Engineer: The target is a bacterial YdhG-like domain-containing protein: MATAKQPVTAPTVISVDDFLAGNPDERRRADAGRLRAIMGELTGEPAVMWGPSIVGFGSYHYTYESGRSGDAPLVGFSPRKQNLVLYLTGGGLEERDDALLARLGPHRAGQGCIYLRRLDDVDESVLRQLIERTVQVHRGVDGGSGR

The starting minibinder is: QTYYVESDEYLDFFYAVFAAIDDVMDDLDLDVADLPEIHVRFRNSKGEVITAIRRGLEVRLYDEDGRQVPIFFGQVVQ

Backbone model:
């Protein structure tokens, strides 16, 4: 079957509880539950589904110089088949010499994303600092959302 | 190996693009450790055609003229 996956990413009324409970992998469900609690604590925001697969916390508004604008969650995650994916865009992951990320433990990192096998594989204190750093950037604590 | 996906949904921000790529990864049982190359073609909310290309852990966005569109980290322009 030819498939064109068409994620729509905006806040929804889809139940986060139902989404997480529907994952057949008990270990993935447990890690997602812990991450939901951590991100909820660090943002002070409820978990909200952004599209069909992103659990997001809070929101910020962005505007390009062209005038295009939209909303994004401050931080979020998605439990995937091979990885737990964390969305920490704008939090400094793009910098070559990110000393905090270097102390996390086993991971792979892209532009604003961290890919983890298991939450227990990493240092939770470092993980919390990475999440908090991203939240602070989007809330403008250190001069505003990056460019 | 290169994978091509078309989307008829509107994607307004870069997390949506990363999620679309991850959907392809899940459908094909691929892992970021395998460093696949994935092209996702979609429309943004203004109907503009955007192509996201993932090579390894890097994603780049291109408009329909082939110009690179930067990954946006967002702030309200005053």
């Amino acid at each position: 079957m030819a498939t064109a996956k068409q994620p729509v990413t905006a806040p929804t009324v889809i139940s986060v509880d139902d989404f997480l409970a529907g994952n057949p992998d008990e270990r993935r469900r447990a890690d997602a539950g812990r991450l939901r609690a951590i991100m909820g604590e660090l943002t002070g925001e409820p978990a909200v589904m952004w599209g069909p697969s992103i659990v997001g916390f809070g929101s910020y508004h962005y505007t390009y110089e062209s005038g295009r604008s939209g909303d994004a969650p401050l931080v979020g995650f998605s439990p995937r088949k091979q990885n737990l994916v964390l969305y920490l865009t704008g939090g400094g992951l793009e910098e070559r010499d990110d000393a905090l990320l270097a102390r996390l433990g086993p991971h792979r990192a892209g532009q604003g994303c961290i890919y983890l096998r298991r939450l227990d594989d990493v240092d939770e204190s470092v993980l919390r600092q990475l999440i908090e750093r991203t939240v602070q950037v989007h809330r403008g604590v250190d001069g505003g959302s990056g460019r | 190996q290169t994978y091509y996906v078309e989307s008829d949904e509107y994607l307004d921000f870069f997390y949506a693009v990363f999620a679309a790529i991850d959907d392809v990864m899940d459908d094909l049982d691929l892992d970021v450790a395998d460093l696949p190359e994935i092209h996702v073609r979609f429309r943004n909310s203004k109907g503009e055609v955007i192509t996201a290309i993932r090579r390894g852990l890097e994603v780049r966005l291109y408009d329909e003229d082939g110009r690179q569109v930067p990954i946006f980290f967002g702030q309200v322009v005053q």

Analyst: All structures and outcomes here are computed predictions, unverified by measurement.

Engineer: Binder A16, in the first helix, grazes target T9. Would you expect A to L at position 16 to destabilise the complex?

Analyst: No, stability likely stays the same. Leucine rests against target V8 without evident benefit, so the starting design remains the baseline.

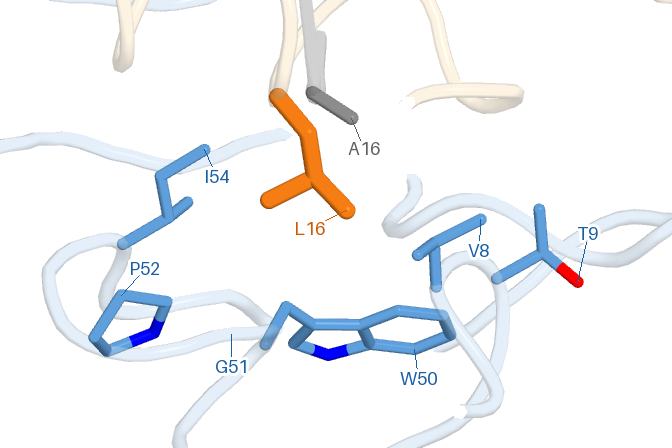
A to L at position 16 near target V8 and T9, with the old side chain gray, the new orange and target residues blue. In every panel, a dashed line is a polar contact in that particular model; a bond that most other predictions lack is treated as absent in the text.

Engineer: Take that substitution plus three in loops: D to A at position 8, D to P at 29 and L to S at 30. D8 has no steady contact, D29 skims target K81 and Q82, and L30 skims Q82. Is affinity enhanced?

Analyst: No, predicted affinity is diminished. Positions 29 and 30 lose contact, the binder shifts, and its D31 leaves target Q82, N83 and R117. Disturbing this loop may be the cause.

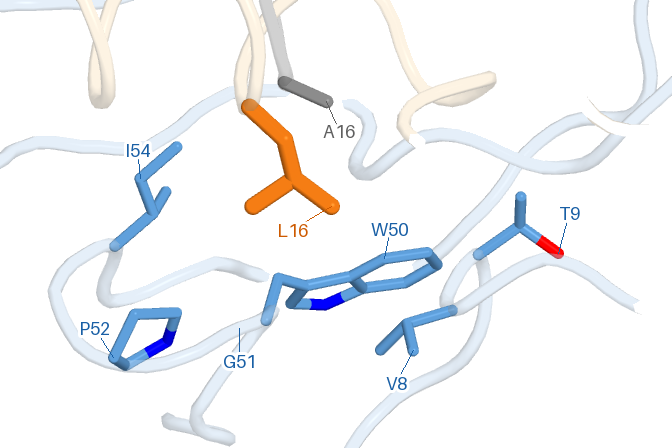
A to L at position 16, with target V8, T9 and W50.

Engineer: Helix residue A20 has no steady target partner. What consequence does A to N at position 20 have?

Analyst: Predicted binding becomes much weaker, with no reliable bound arrangement. Contacts don't explain it, though asparagine may destabilise the helix.

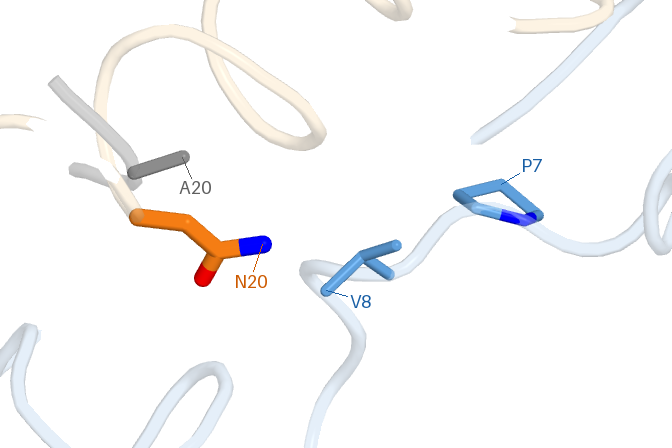
A to N at position 20, with target P7 and V8.

Engineer: Loop residue F73 lies against target T89. What does F to N at position 73 do to the strength of the complex?

Analyst: Nothing notable is predicted. Asparagine meets target Y64 instead, apparently an even trade.

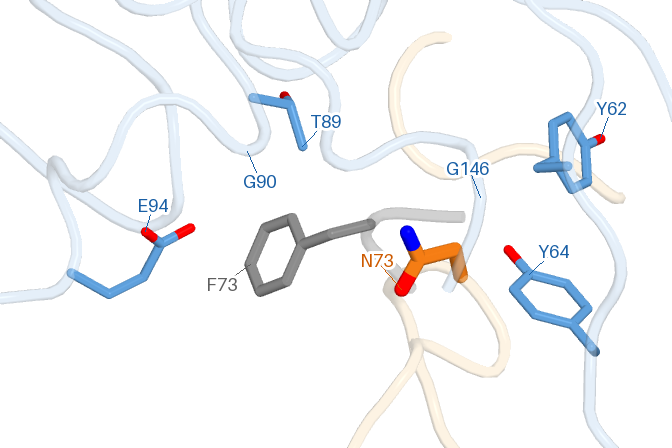
F to N at position 73, with target Y64 and T89.

Engineer: Its neighbour F72 brushes target Y64. Does F to Y at position 72 lose affinity?

Analyst: No, predicted affinity is preserved. Tyrosine sits more firmly on target Y64, perhaps offset by binder F18 leaving target Y87.

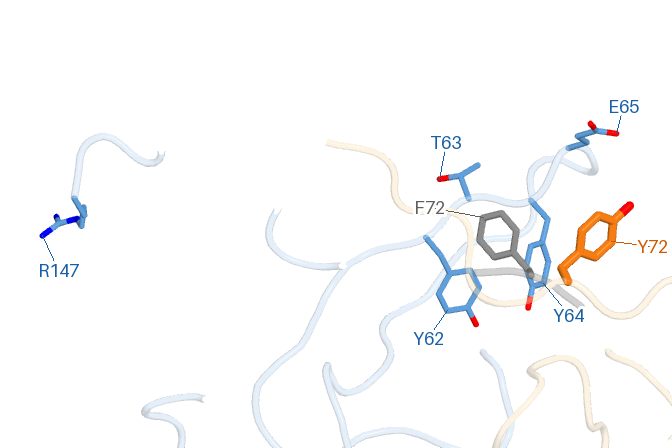
F to Y at position 72, with target Y62 and Y64.

Engineer: Combine Y to L at position 15, D to E at 23, L to A at 57 and F to P at 73. In the helix, Y15 contacts target I54, P73, Y87 and T89, and D23 pairs with target R80. In loops, L57 contacts target R108, A109 and Y115, and F73 target T89. Does binding drop?

Analyst: Yes, predicted binding drops. L15 meets target T9 and Y87, A57 keeps its partners, and the proline meets target Y62 and Y64. E23 loses the salt bridge, a plausible cost, though no substitution is isolated.

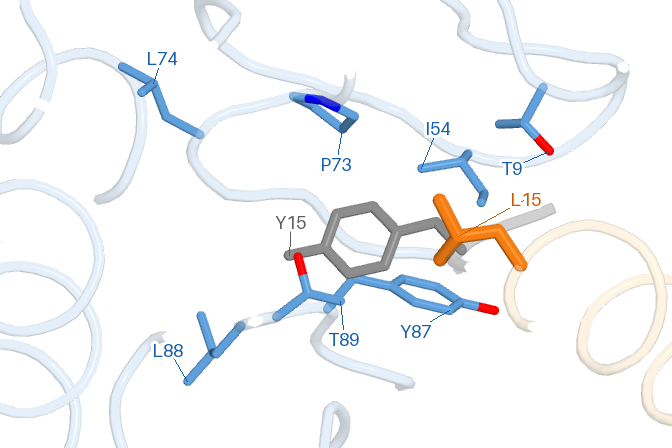
Y to L at position 15, with target T9, I54 and Y87.

Engineer: In the loops, take D to A at position 8, L to R at 11, F to I at 72 and G to N at 74. The first two lack steady contacts; F72 grazes target Y64, and G74 target Y62. Would this destabilise the complex?

Analyst: No, stability likely stays the same. The binder shifts, with R11 on target V8, I72 on target Y64 and N74 near target H138. These positions seem tolerant.

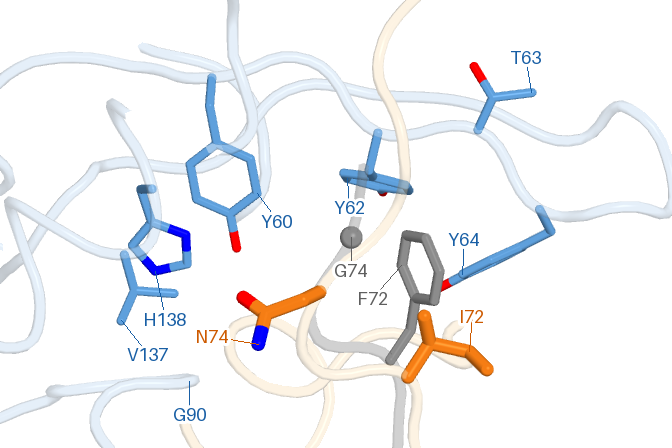
G to N at position 74 and F to I at 72, with target Y64 and H138.

Engineer: Does F to P at position 73 alone, replacing the ring against target T89, enhance affinity?

Analyst: Yes, predicted affinity is enhanced, and this becomes the baseline. Proline nestles against target Y62 and Y64, binder I71 gains a backbone hydrogen bond to Y64, and binder F72 takes over target T89. Asparagine also reaches Y64 without benefit, so proline's rigidity or its fit against both rings may matter.

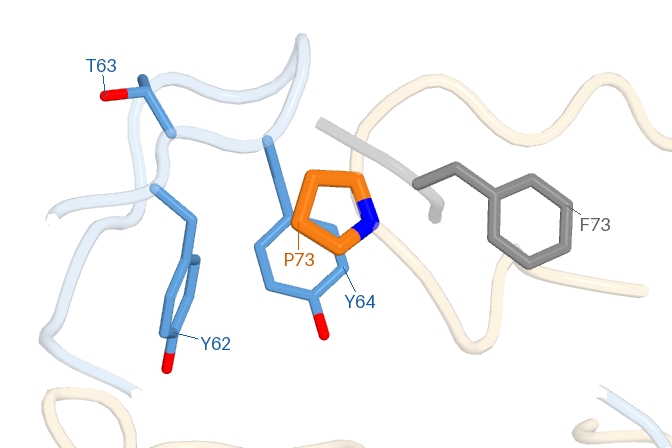
F to P at position 73 near target Y62 and Y64, with the old binder overlaid on the new pose.

Engineer: Now take D to Y at position 26, L to V at 30, R to F at 54 and F to V at 72. Helix residue D26 bonds to target R80 and K81, and strand residue R54 to target Y115. L30 skims target Q82, while F72 contacts target T89 and Q111. What happens to binding?

Analyst: It is predicted to become much weaker. Y26 lies against target K81 and Q82, V72 meets target Y60 and T89, and V30 and F54 lack partners. Losing the salt bridge and hydrogen bonds probably contributes.

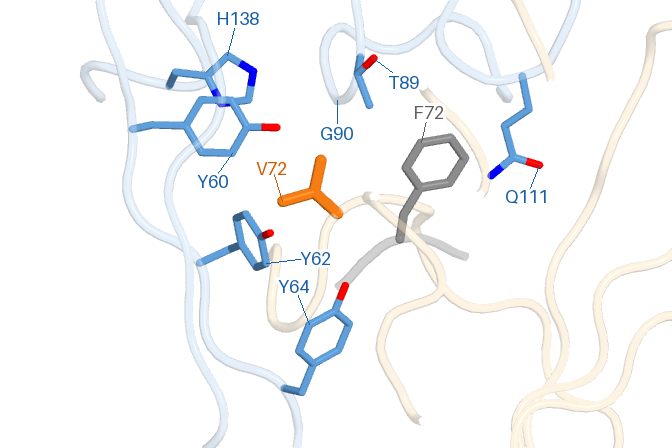
F to V at position 72, with target Y60, T89 and Q111.

Engineer: Binder Y15 contacts target I54, P73 and Y87. What does Y to L at position 15 alone do to the complex?

Analyst: It likely strengthens it, and this becomes the baseline. Leucine keeps the same partners and may fit this hydrophobic patch better than the bulkier, more polar tyrosine. The earlier setback with L15 and binder P73 therefore points toward E23 or A57.

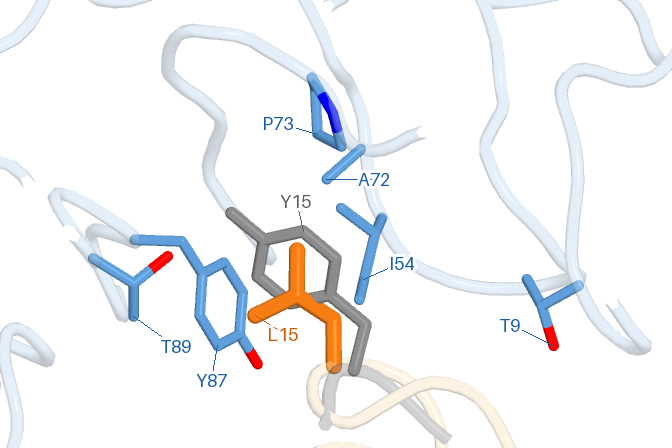
Y to L at position 15, with target I54, P73 and Y87.

Engineer: Loop residue G56 makes no lasting target contact. Does G to D at position 56 lose affinity?

Analyst: No, modelled affinity is preserved, probably because aspartate also stays clear of the target.

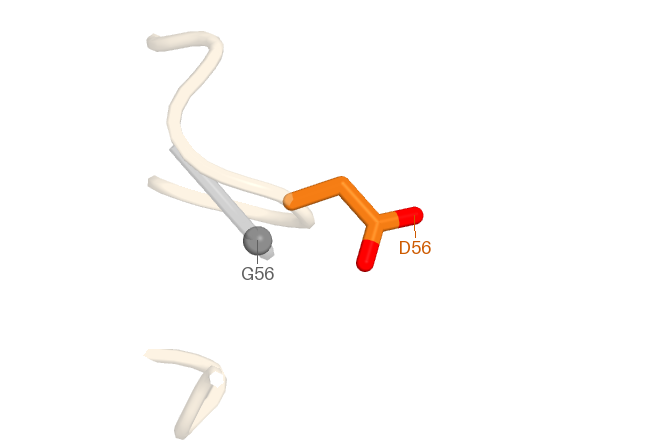
G to D at position 56, with no target residue close enough to draw.

Engineer: Loop residue Y10 leans on target V8. Judge Y to V at position 10: does binding drop?

Analyst: Yes, predicted binding drops sharply. Valine finds no partner, and binder F13 leaves target T9 and A72. The large ring may help position this loop.

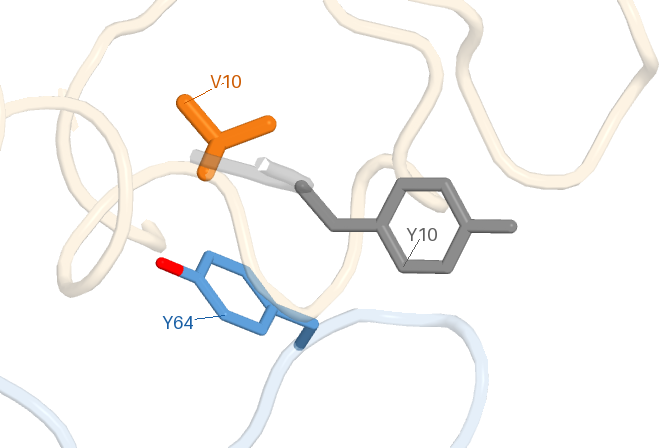
Y to V at position 10 near target Y64, with the old binder overlaid on the new pose.

Engineer: Binder D29 now forms a salt bridge with target K81. Would D to P at position 29 destabilise the complex?

Analyst: Yes, it is likely destabilised severely. Proline only grazes target Q82, and binder R54 and L57 leave target Y115. Lost charge and a constrained backbone may both contribute, consistent with the earlier P29 variant.

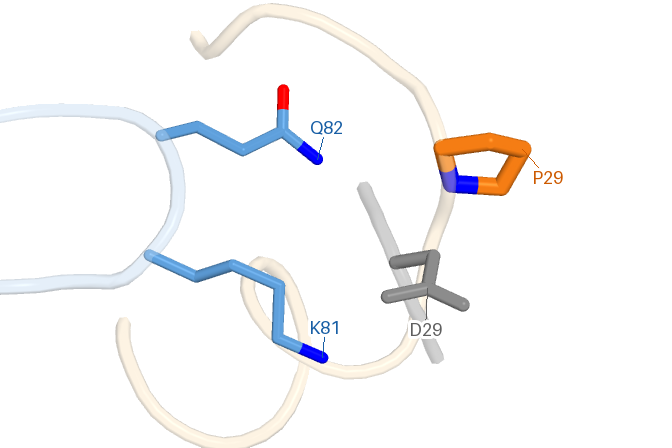
D to P at position 29, with target K81 and Q82.

Engineer: Along the helix, take F to L at position 14, L to V at 15, A to S at 19 and D to N at 26. F14 contacts target Y62, L15 the hydrophobic patch, A19's backbone target R80, and D26 target R80 and K81. Is affinity enhanced?

Analyst: No, predicted affinity is greatly diminished, and no dependable placement emerges. Less packing, lost charge or a less stable helix could each contribute.

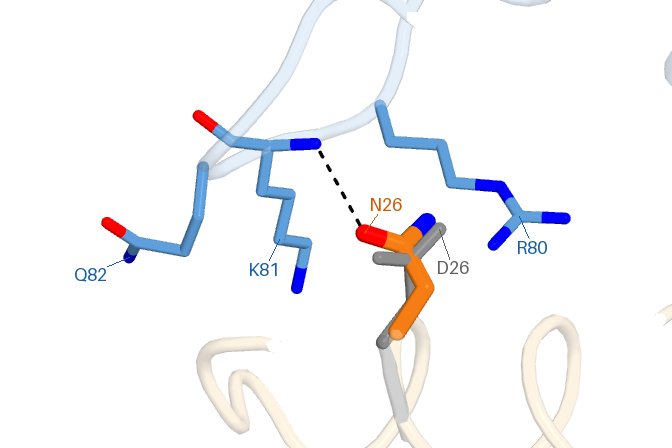
D to N at position 26, with target R80, K81 and Q82.

Engineer: Consider Y to V at position 10, F to D at 13, G to D at 56 and I to L at 71, all in loops. Y10 contacts target V8, and F13 target T9, W50, Y62 and A72. G56 has no partner, and I71's backbone bonds to target Y64. What is the consequence?

Analyst: Predicted binding becomes stronger, and all four enter the baseline. V10 meets target P7, and D13 hydrogen-bonds to the side chain and backbone of target T9. L71 keeps the backbone bond, and D56 stays free. D13 may anchor the loop so that valine is now tolerated, but its effect isn't isolated.

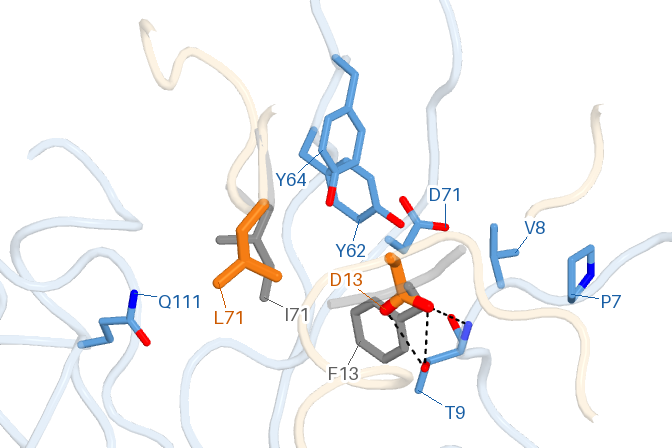
F to D at position 13 and I to L at 71, with target V8, T9 and Y64.

Engineer: Loop residue K46 skims target S66. What does K to D at position 46 do to the strength of the complex?

Analyst: Nothing notable is predicted. Aspartate only brushes target K5, probably too marginal a contact for the charge reversal to matter.

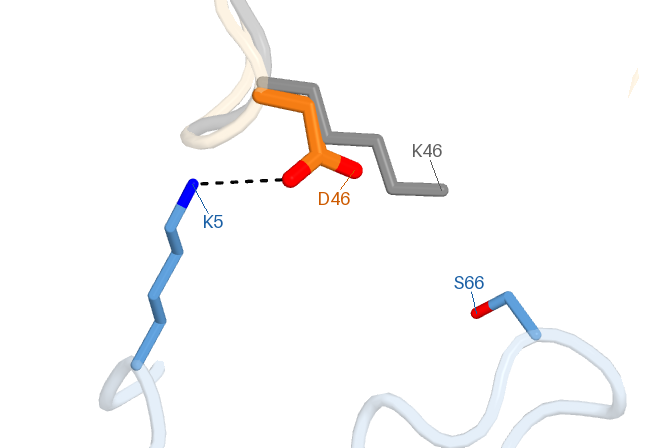
K to D at position 46, with target K5 and S66.

Engineer: Take V to W at position 10, D to V at 13, L to N at 15 and D to Y at 31. V10 contacts target P7, D13 target V8 and T9, L15 the hydrophobic patch, and D31 target Q82 and R117. Is affinity lost?

Analyst: Yes, a large loss is predicted, with no trustworthy bound structure. Removing polar bonds while putting an amide in the hydrophobic patch is a plausible cause.

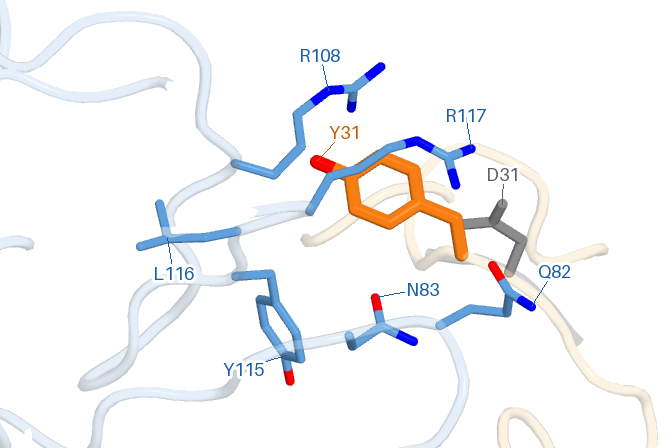
D to Y at position 31, with target Q82 and R117.

Engineer: Loop residue A33 bonds through its backbone to target R108. Judge A to N at position 33: does binding drop?

Analyst: No, predicted binding holds steady, and the baseline stays. Asparagine keeps that bond and adds another to R108, perhaps merely replacing one with water.

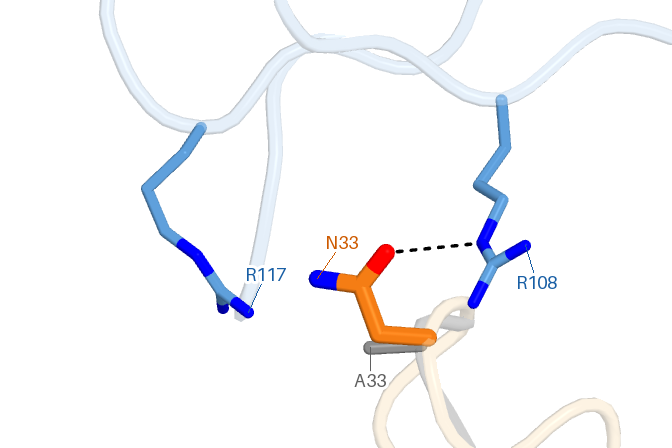
A to N at position 33, with target R108 and R117.

Engineer: Which design is best overall?

Analyst: The one carrying V10, D13, L15, D56, L71 and P73, predicted to bind far better than the start: QTYYVESDEVLDDFLAVFAAIDDVMDDLDLDVADLPEIHVRFRNSKGEVITAIRRDLEVRLYDEDGRQVPLFPGQVVQ

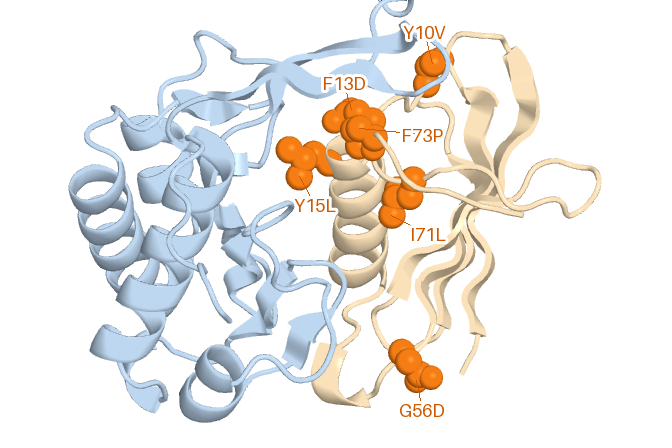
The final complex, with the target pale blue, the binder pale orange and side chains differing from the start as orange spheres.

Engineer: What does this target want from a binder?

Analyst: The predictions favor a helix with a hydrophobic stretch: leucine at 15 against target I54, P73 and Y87, flanked by binder F14 and F18. They also favor acids facing the target's basic residues, with aspartates at 23 and 26 for R80, at 29 for K81 and at 31 for R117. Proline at 73 suits target Y62 and Y64, while binder R54 and L57 hold target Y115. Aspartate at 13 appears to suit target T9, at least with its companion substitutions.

The predictions argue against proline at 29, asparagine at 20, valine at 10 on its own, and combinations that strip away the interface acids. Substitutions at 16, 33, 46 and 56 make little predicted difference by themselves.